Client: How does a binder grip a long, exposed helix whose leucines and isoleucines are interspersed with glutamines and charged residues? It has to cover the greasy patches while leaving the polar groups with partners.

The target is a DUF536 domain-containing protein from Latilactobacillus: MPKTIRELSEELGVSKTAITKFLTPEKRKLFANQIDNRLSISDEGVYVIRSHFSSKIKAKIDNQNDNQVVENKKLVVDFNNQLFTTLQAELAEKNKQIEKLQKNIDQQNVLLDQQQKLTLQVTQQLENYKEQIEFNDQQKNEKDTPQNSDTSEKKTKKHWWQF

The starting minibinder is: SDEEIRLLQELIALNSDYLQADFQMLAQVEQIIQSGASDAEKIRAKDEYAELNREFPKKSGDIKQQIREVKRAQAEAAAANS

Here is the predicted structure of the unmutated complex.
Amino acid sequence: MPKTIRELSEELGVSKTAITKFLTPEKRKLFANQIDNRLSISDEGVYVIRSHFSSKIKAKIDNQNDNQVVENKKLVVDFNNQLFTTLQAELAEKNKQIEKLQKNIDQQNVLLDQQQKLTLQVTQQLENYKEQIEFNDQQKNEKDTPQNSDTSEKKTKKHWWQF
Amino acid sequence: SDEEIRLLQELIALNSDYLQADFQMLAQVEQIIQSGASDAEKIRAKDEYAELNREFPKKSGDIKQQIREVKRAQAEAAAANS
Repeated sequence: MPKTIRELSEELGVSKTAITKFLTPEKRKLFANQIDNRLSISDEGVYVIRSHFSSKIKAKIDNQNDNQVVENKKLVVDFNNQLFTTLQAELAEKNKQIEKLQKNIDQQNVLLDQQQKLTLQVTQQLENYKEQIEFNDQQKNEKDTPQNSDTSEKKTKKHWWQF
Repeated sequence: SDEEIRLLQELIALNSDYLQADFQMLAQVEQIIQSGASDAEKIRAKDEYAELNREFPKKSGDIKQQIREVKRAQAEAAAANS
């Protein structure tokens, strides 16, 4: 993410003049762009500046170097803790969404099971209707023969529902 | 993961589309029976209904398999990072 010299000065705890001195005209040409009347430092430039001044801080402050290192360590630990907390909250939210989606699928499965039962009922009605048509056609062909016997045989066929 | 959420949403959409299509086709089959439609119309309706019921398990099974693979990959990644 691009940053201004002011932002880098505040982040690193060094003066704007020190950053400006490090940014020779050649480095400004490579790493700096003017955006909205402000000098913006590219991501590569930010990395180079951070690396340079991280190594120089010890040389600048003798007795307060230990106090500065302790404060910088605390800031890094606090940032990492905020990042972990943010990532944990995002994971918890995604897990809630997954649970809700699974619950919806469970409800759909109940409806799918009920629909399958309706499908079997309609299929049996179609098979019974087909058998009734075939039986009536046979009676029409035998219309000179009166019926004296009860037809007790049932044919139950589940051709296309066999899994 | 974002991929698991996408696959679950895809399965929910597929199930919803199937339930709506199946219900509409059952209503059409009942109308055909009550109206005394020709045998050709009844056979066509039965064939369309059979095609819907053949394709749905294939499509739902593919999505369910992808969900299992995503969950397996997540478990393997977690074990590698431990």

Consultant: This binder lays two helices along the site. All structures and outcomes here are computed predictions, untested by experiment. Residues numbered up to 82 in our discussion are the binder's, and higher numbers are the target's.

Client: What does F23P do? F23, in the first helix, only grazes the target's Q115.

Consultant: It is predicted to bind better, and becomes the parent sequence for further mutations. Proline also just grazes Q115, but the binder shifts and L19 loses its packing there. The contacts don't explain the gain, and proline usually strains a helix.

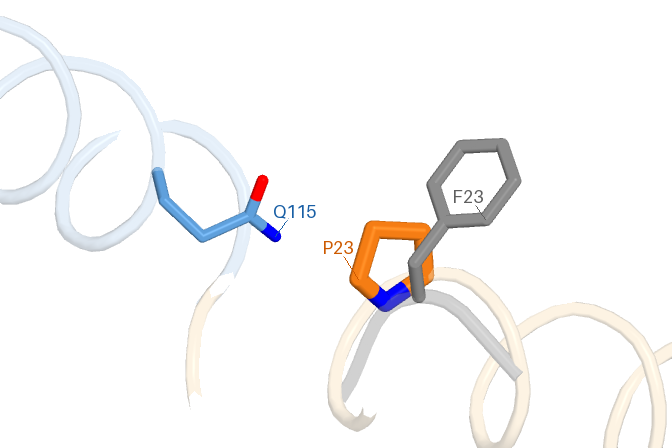
F23P near target Q115, with the old binder laid onto the new pose, the old side chain gray, the new one orange and target residues blue. In every panel, a dashed line is a polar contact in that particular model; the discussion ignores those that don't recur across predictions.

Client: And N15S? This first-helix asparagine hydrogen-bonds to Q108 and rests against Q108 and L112.

Consultant: That design scores far below the parent sequence and is dropped. The binder has no reliable placement on the target. Serine is probably too short to supply both the bond and the packing.

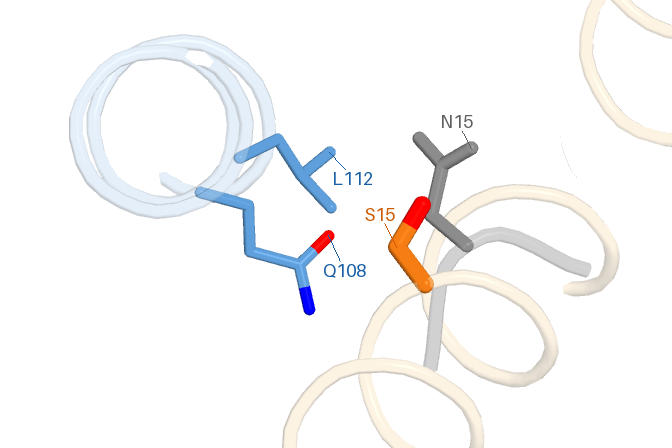
N15S with target Q108 and L112.

Client: What about D22H/K71R? D22 lies against Q115 and hydrogen-bonds to it and T119, while K71, in the second helix, scarcely reaches Q102.

Consultant: The pair is predicted to stabilize the complex, and both are kept. Histidine preserves aspartate's contacts, and arginine hydrogen-bonds to Q102. L19 gains packing and a backbone hydrogen bond with Q115, and L26 meets L118. These additions may explain the gain, but neither mutation can be credited alone.

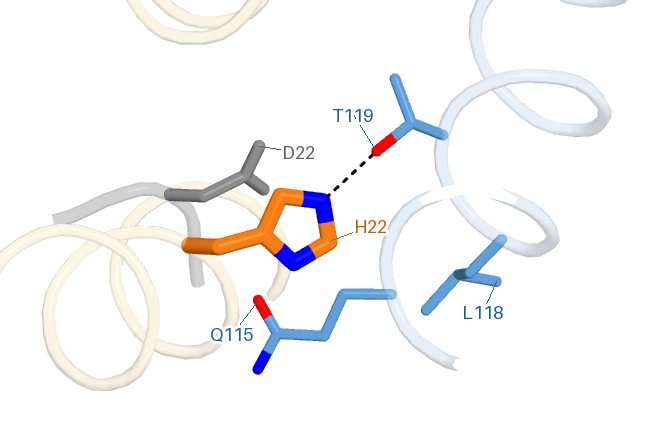
D22H with target Q115, L118 and T119.

Client: S16 also hydrogen-bonds to Q108. How does S16H fare?

Consultant: Predicted binding is about the same, so serine stays. Histidine only brushes Q108, and H22 loses its bond to Q115, suggesting that neither bond is essential.

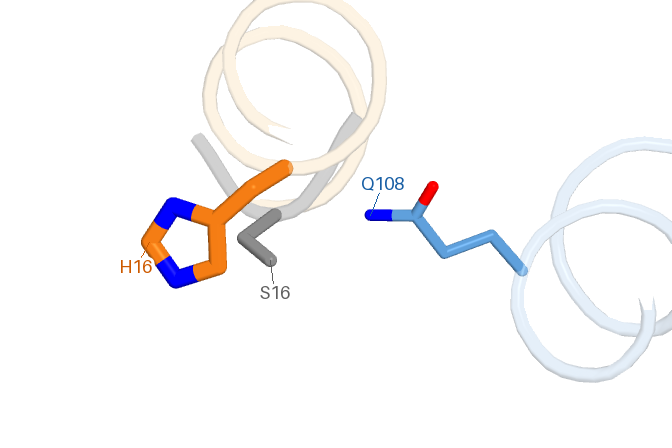
S16H with target Q108.

Client: What if N15R replaces the asparagine that bonds to Q108 and touches L112?

Consultant: It is predicted to bind worse, and N15 stays. Arginine still lies against Q108 and L112 but bonds to N109 instead. L11 loses I105, and L19 loses Q108 and Q115. With serine also scoring lower, this position seems to need asparagine's particular reach.

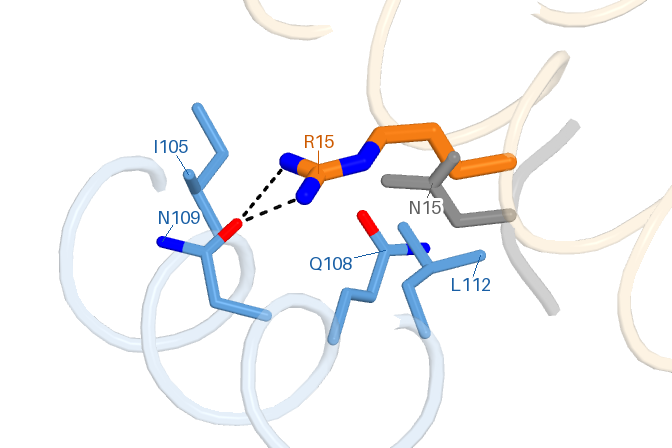
N15R with target I105, Q108, N109 and L112.

Client: Near the binder's N-terminus, I5 contacts K94, Q97, I98 and L101. What happens with I5V?

Consultant: It scores level with the parent sequence and isn't adopted. Valine gives up K94 but still covers Q97, I98 and L101, which apparently suffices.

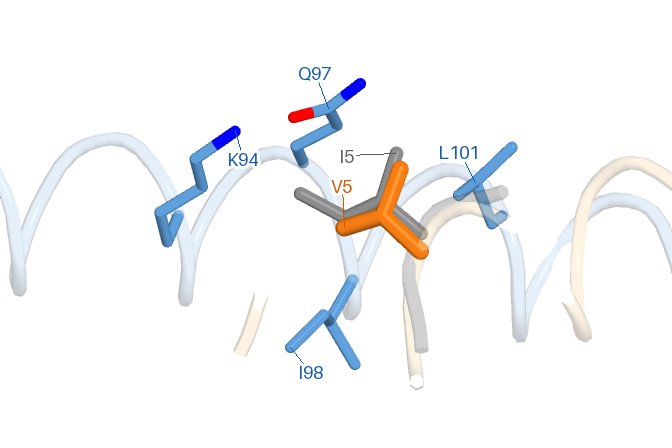
I5V with target K94, Q97, I98 and L101.

Client: And D39N/I43Q? Neither second-helix residue has a lasting target contact.

Consultant: The predicted stability hardly moves, so neither is kept. The new amides also find no steady partner. Elsewhere, E30 meets W161 and L19 lets go of Q115.

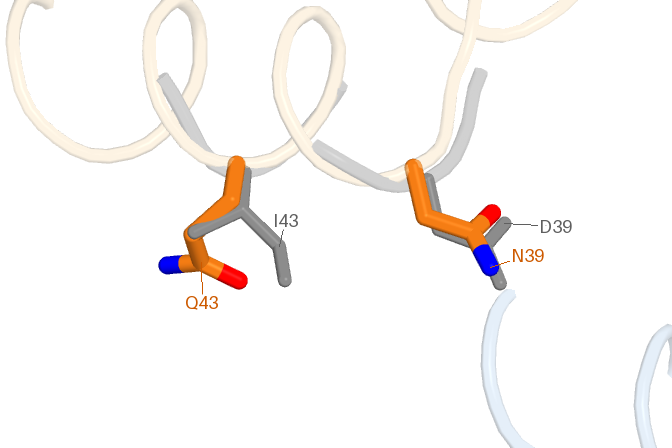
D39N/I43Q, with the old binder laid onto the new pose and no target residue near enough to draw.

Client: K46, on that same helix, skims L126 and W161. What does K46I do?

Consultant: This mutation is predicted to stabilize the complex and joins the parent sequence. Isoleucine nestles against L126, Y129 and K130, while K42 reaches I133 and I43 reaches K130. A nonpolar side chain likely suits this patch of leucine, aromatic ring and lysine stem. That seems to outweigh D39 approaching the like-charged D137 and L19 losing Q108 and Q115.

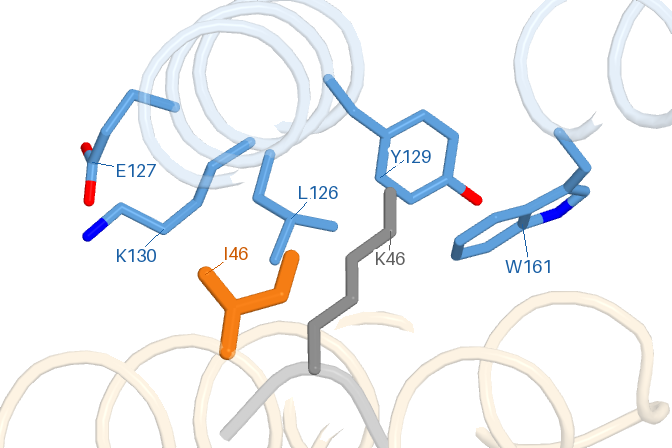
K46I with target L126, E127, Y129, K130 and W161.

Client: How about L8V/D47A? L8 covers I98, L101 and I105, and D47 forms a salt bridge with K130 while sitting near the like-charged E127.

Consultant: Together they are predicted to destabilize the complex, and are discarded. Valine misses I98, alanine has no steady contact, and I46 loses Y129 and K130, although K42 bonds to Y129. Reduced packing, the missing salt bridge or both could be responsible.

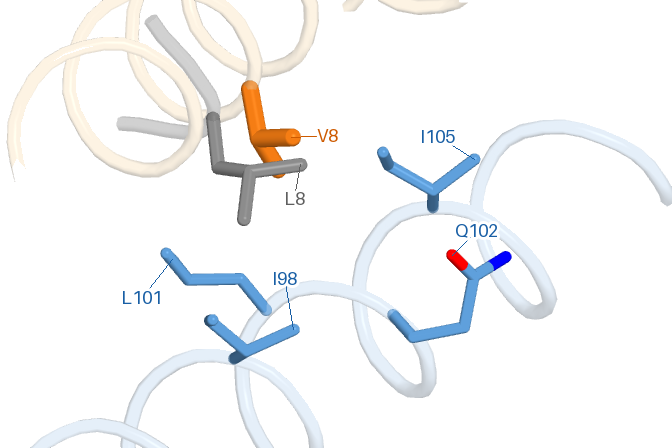
L8V with target I98, L101, Q102 and I105.

Client: What of Q34K? Q34, late in the first helix, makes no persistent contact.

Consultant: There is no clear change in predicted binding, so Q34 remains. Lysine doesn't engage the target either, and K42's added bond and packing with Y129 bring no evident benefit.

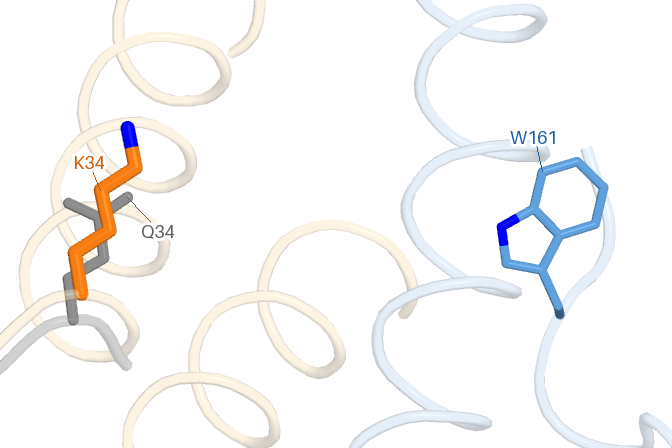
Q34K with target W161.

Client: And I12V/I33V? I12 touches L101, N104 and I105, with a backbone hydrogen bond to Q108. I33 touches Y129 and W160.

Consultant: The design roughly ties with the parent sequence, which stands. V12 loses L101 and V33 loses W160. S16's bond to Q108 and I46's contact with Y129 also go, but L19 meets Q108 and K42 engages Y129, perhaps compensating.

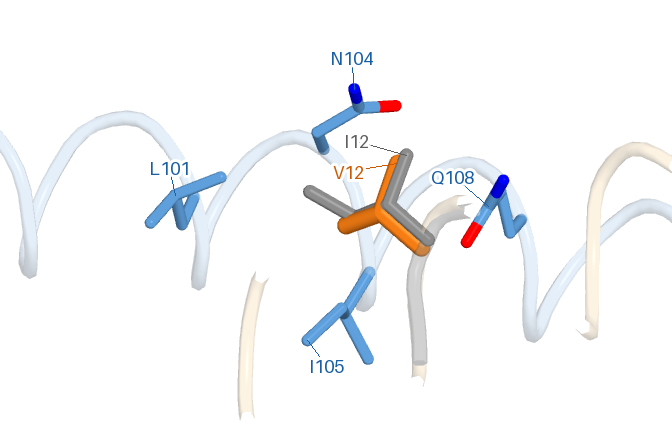
I12V with target L101, N104, I105 and Q108.

Client: L19 sits against L111 and L112. What comes of L19M?

Consultant: Binding is expected to be similar, and leucine is retained. Flexible methionine holds both contacts and adds Q108, while H22 bonds to Q115 and K42 to Y129. Covering the target's leucines may be what counts, and either residue does that.

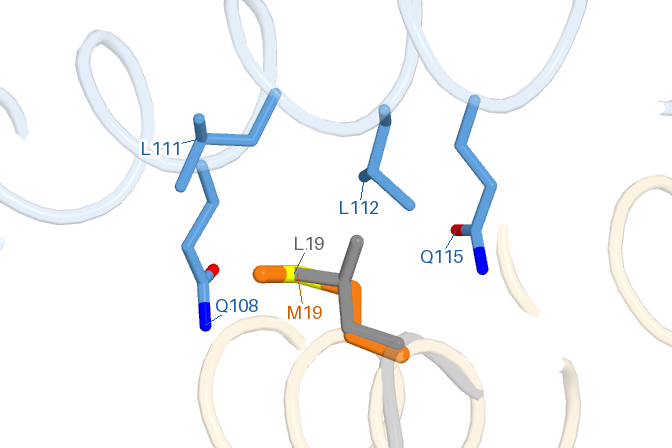
L19M with target Q108, L111, L112 and Q115.

Client: Q9 leans on L101. How does Q9F compare?

Consultant: It scores about even and isn't carried forward. Phenylalanine leans on the same leucine, and S16 loses its bond to Q108. The ring finds no additional partner, which may be why its greasiness adds little.

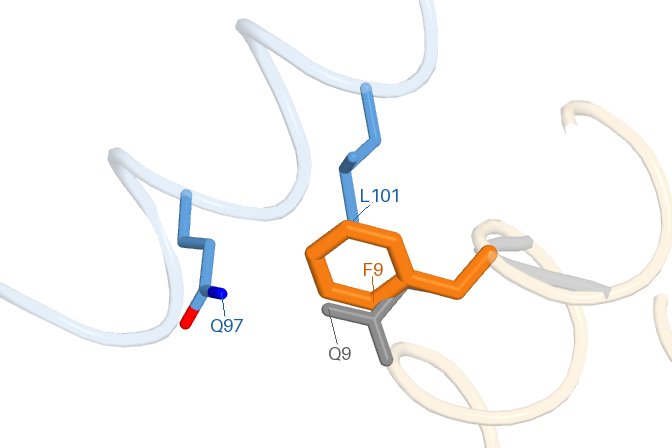
Q9F with target Q97 and L101.

Client: What about L8M/H22S? L8 spans I98, L101 and I105, while H22 rests on Q115 and bonds to T119.

Consultant: Predicted stability is essentially unchanged, as is the parent sequence. Methionine keeps leucine's contacts and adds Q102, and serine bonds to Q115 instead of T119. I12 also gains packing with Q108, and P23 with Q115. Each replacement plausibly fills its predecessor's role.

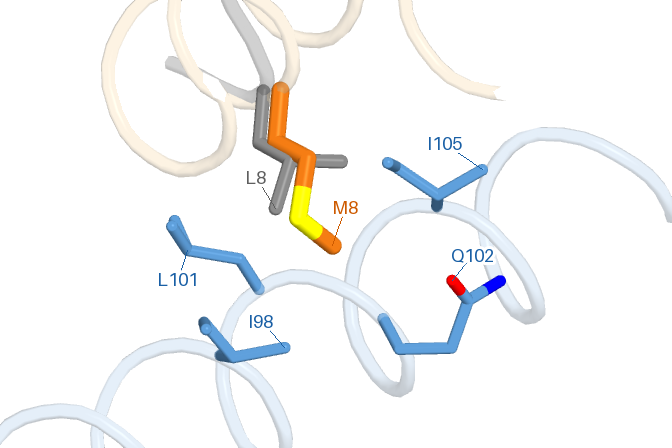
L8M with target I98, L101, Q102 and I105.

Client: And L19M/H22S, changing the leucine on L111 and L112 along with the histidine on Q115 and T119?

Consultant: This scores close to the parent sequence and isn't taken up. Methionine again adds Q108, serine hardly reaches Q115 or T119, and Y49 loses V122. Hydrogen bonding from position 22 appears dispensable in this combination.

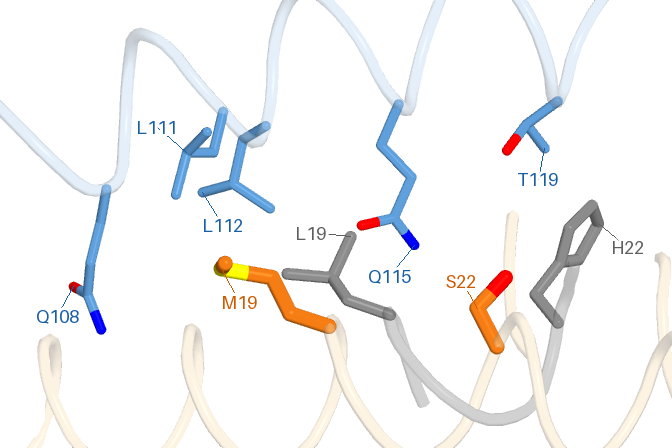
L19M/H22S with target Q108, L111, L112, Q115 and T119.

Client: How does H22S/M25L do? H22 contacts Q115 and T119, and nearby M25 has no regular target partner.

Consultant: It is predicted to bind about equally well, so neither mutation is kept. Serine bonds to Q115, P23 settles against Q115, and L25 makes no steady contact. One polar contact probably substitutes for another.

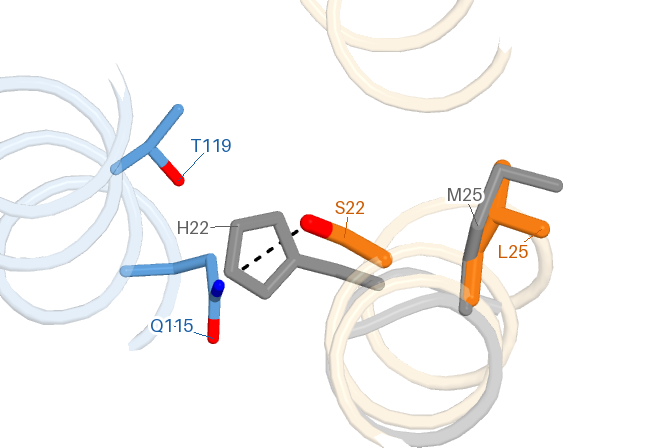
H22S/M25L with target Q115 and T119.

Client: Which design is best overall?

Consultant: F23P/D22H/K71R/K46I scores far above the start, with a confidently predicted interface. Its sequence is: SDEEIRLLQELIALNSDYLQAHPQMLAQVEQIIQSGASDAEKIRAIDEYAELNREFPKKSGDIKQQIREVRRAQAEAAAANS

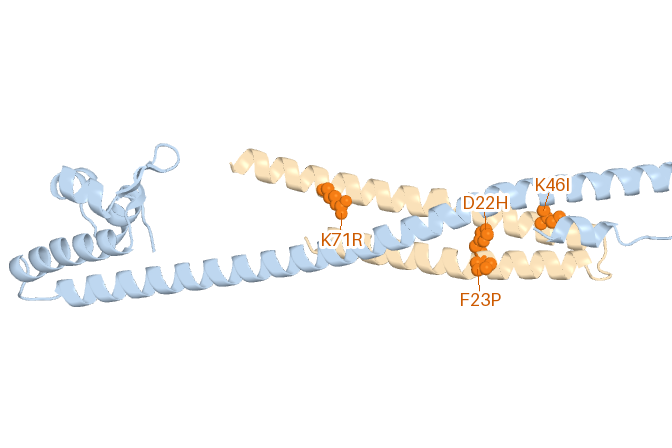
The final complex, with the target pale blue, the binder pale orange and side chains that differ from the start as orange spheres.

Client: So what does this target want from a binder?

Consultant: The predictions favor a nonpolar stripe, formed by binder positions 5, 8, 11, 12 and 19, along the target's I98, L101, I105, L111 and L112. Within it they favor asparagine at 15, bonding to Q108. Farther along, they prefer isoleucine to lysine at 46, against L126, Y129 and K130. They also favor proline at 23, for unclear reasons, and H22 with R71 as a pair facing polar residues, though designs with serine at 22 score similarly.

Valine at 5 or 12 and methionine at 8 or 19 appear tolerated, while an aromatic ring at 9 offers no predicted gain. The changes to avoid are serine or arginine at 15, and shortening L8 while removing D47's salt bridge to K130.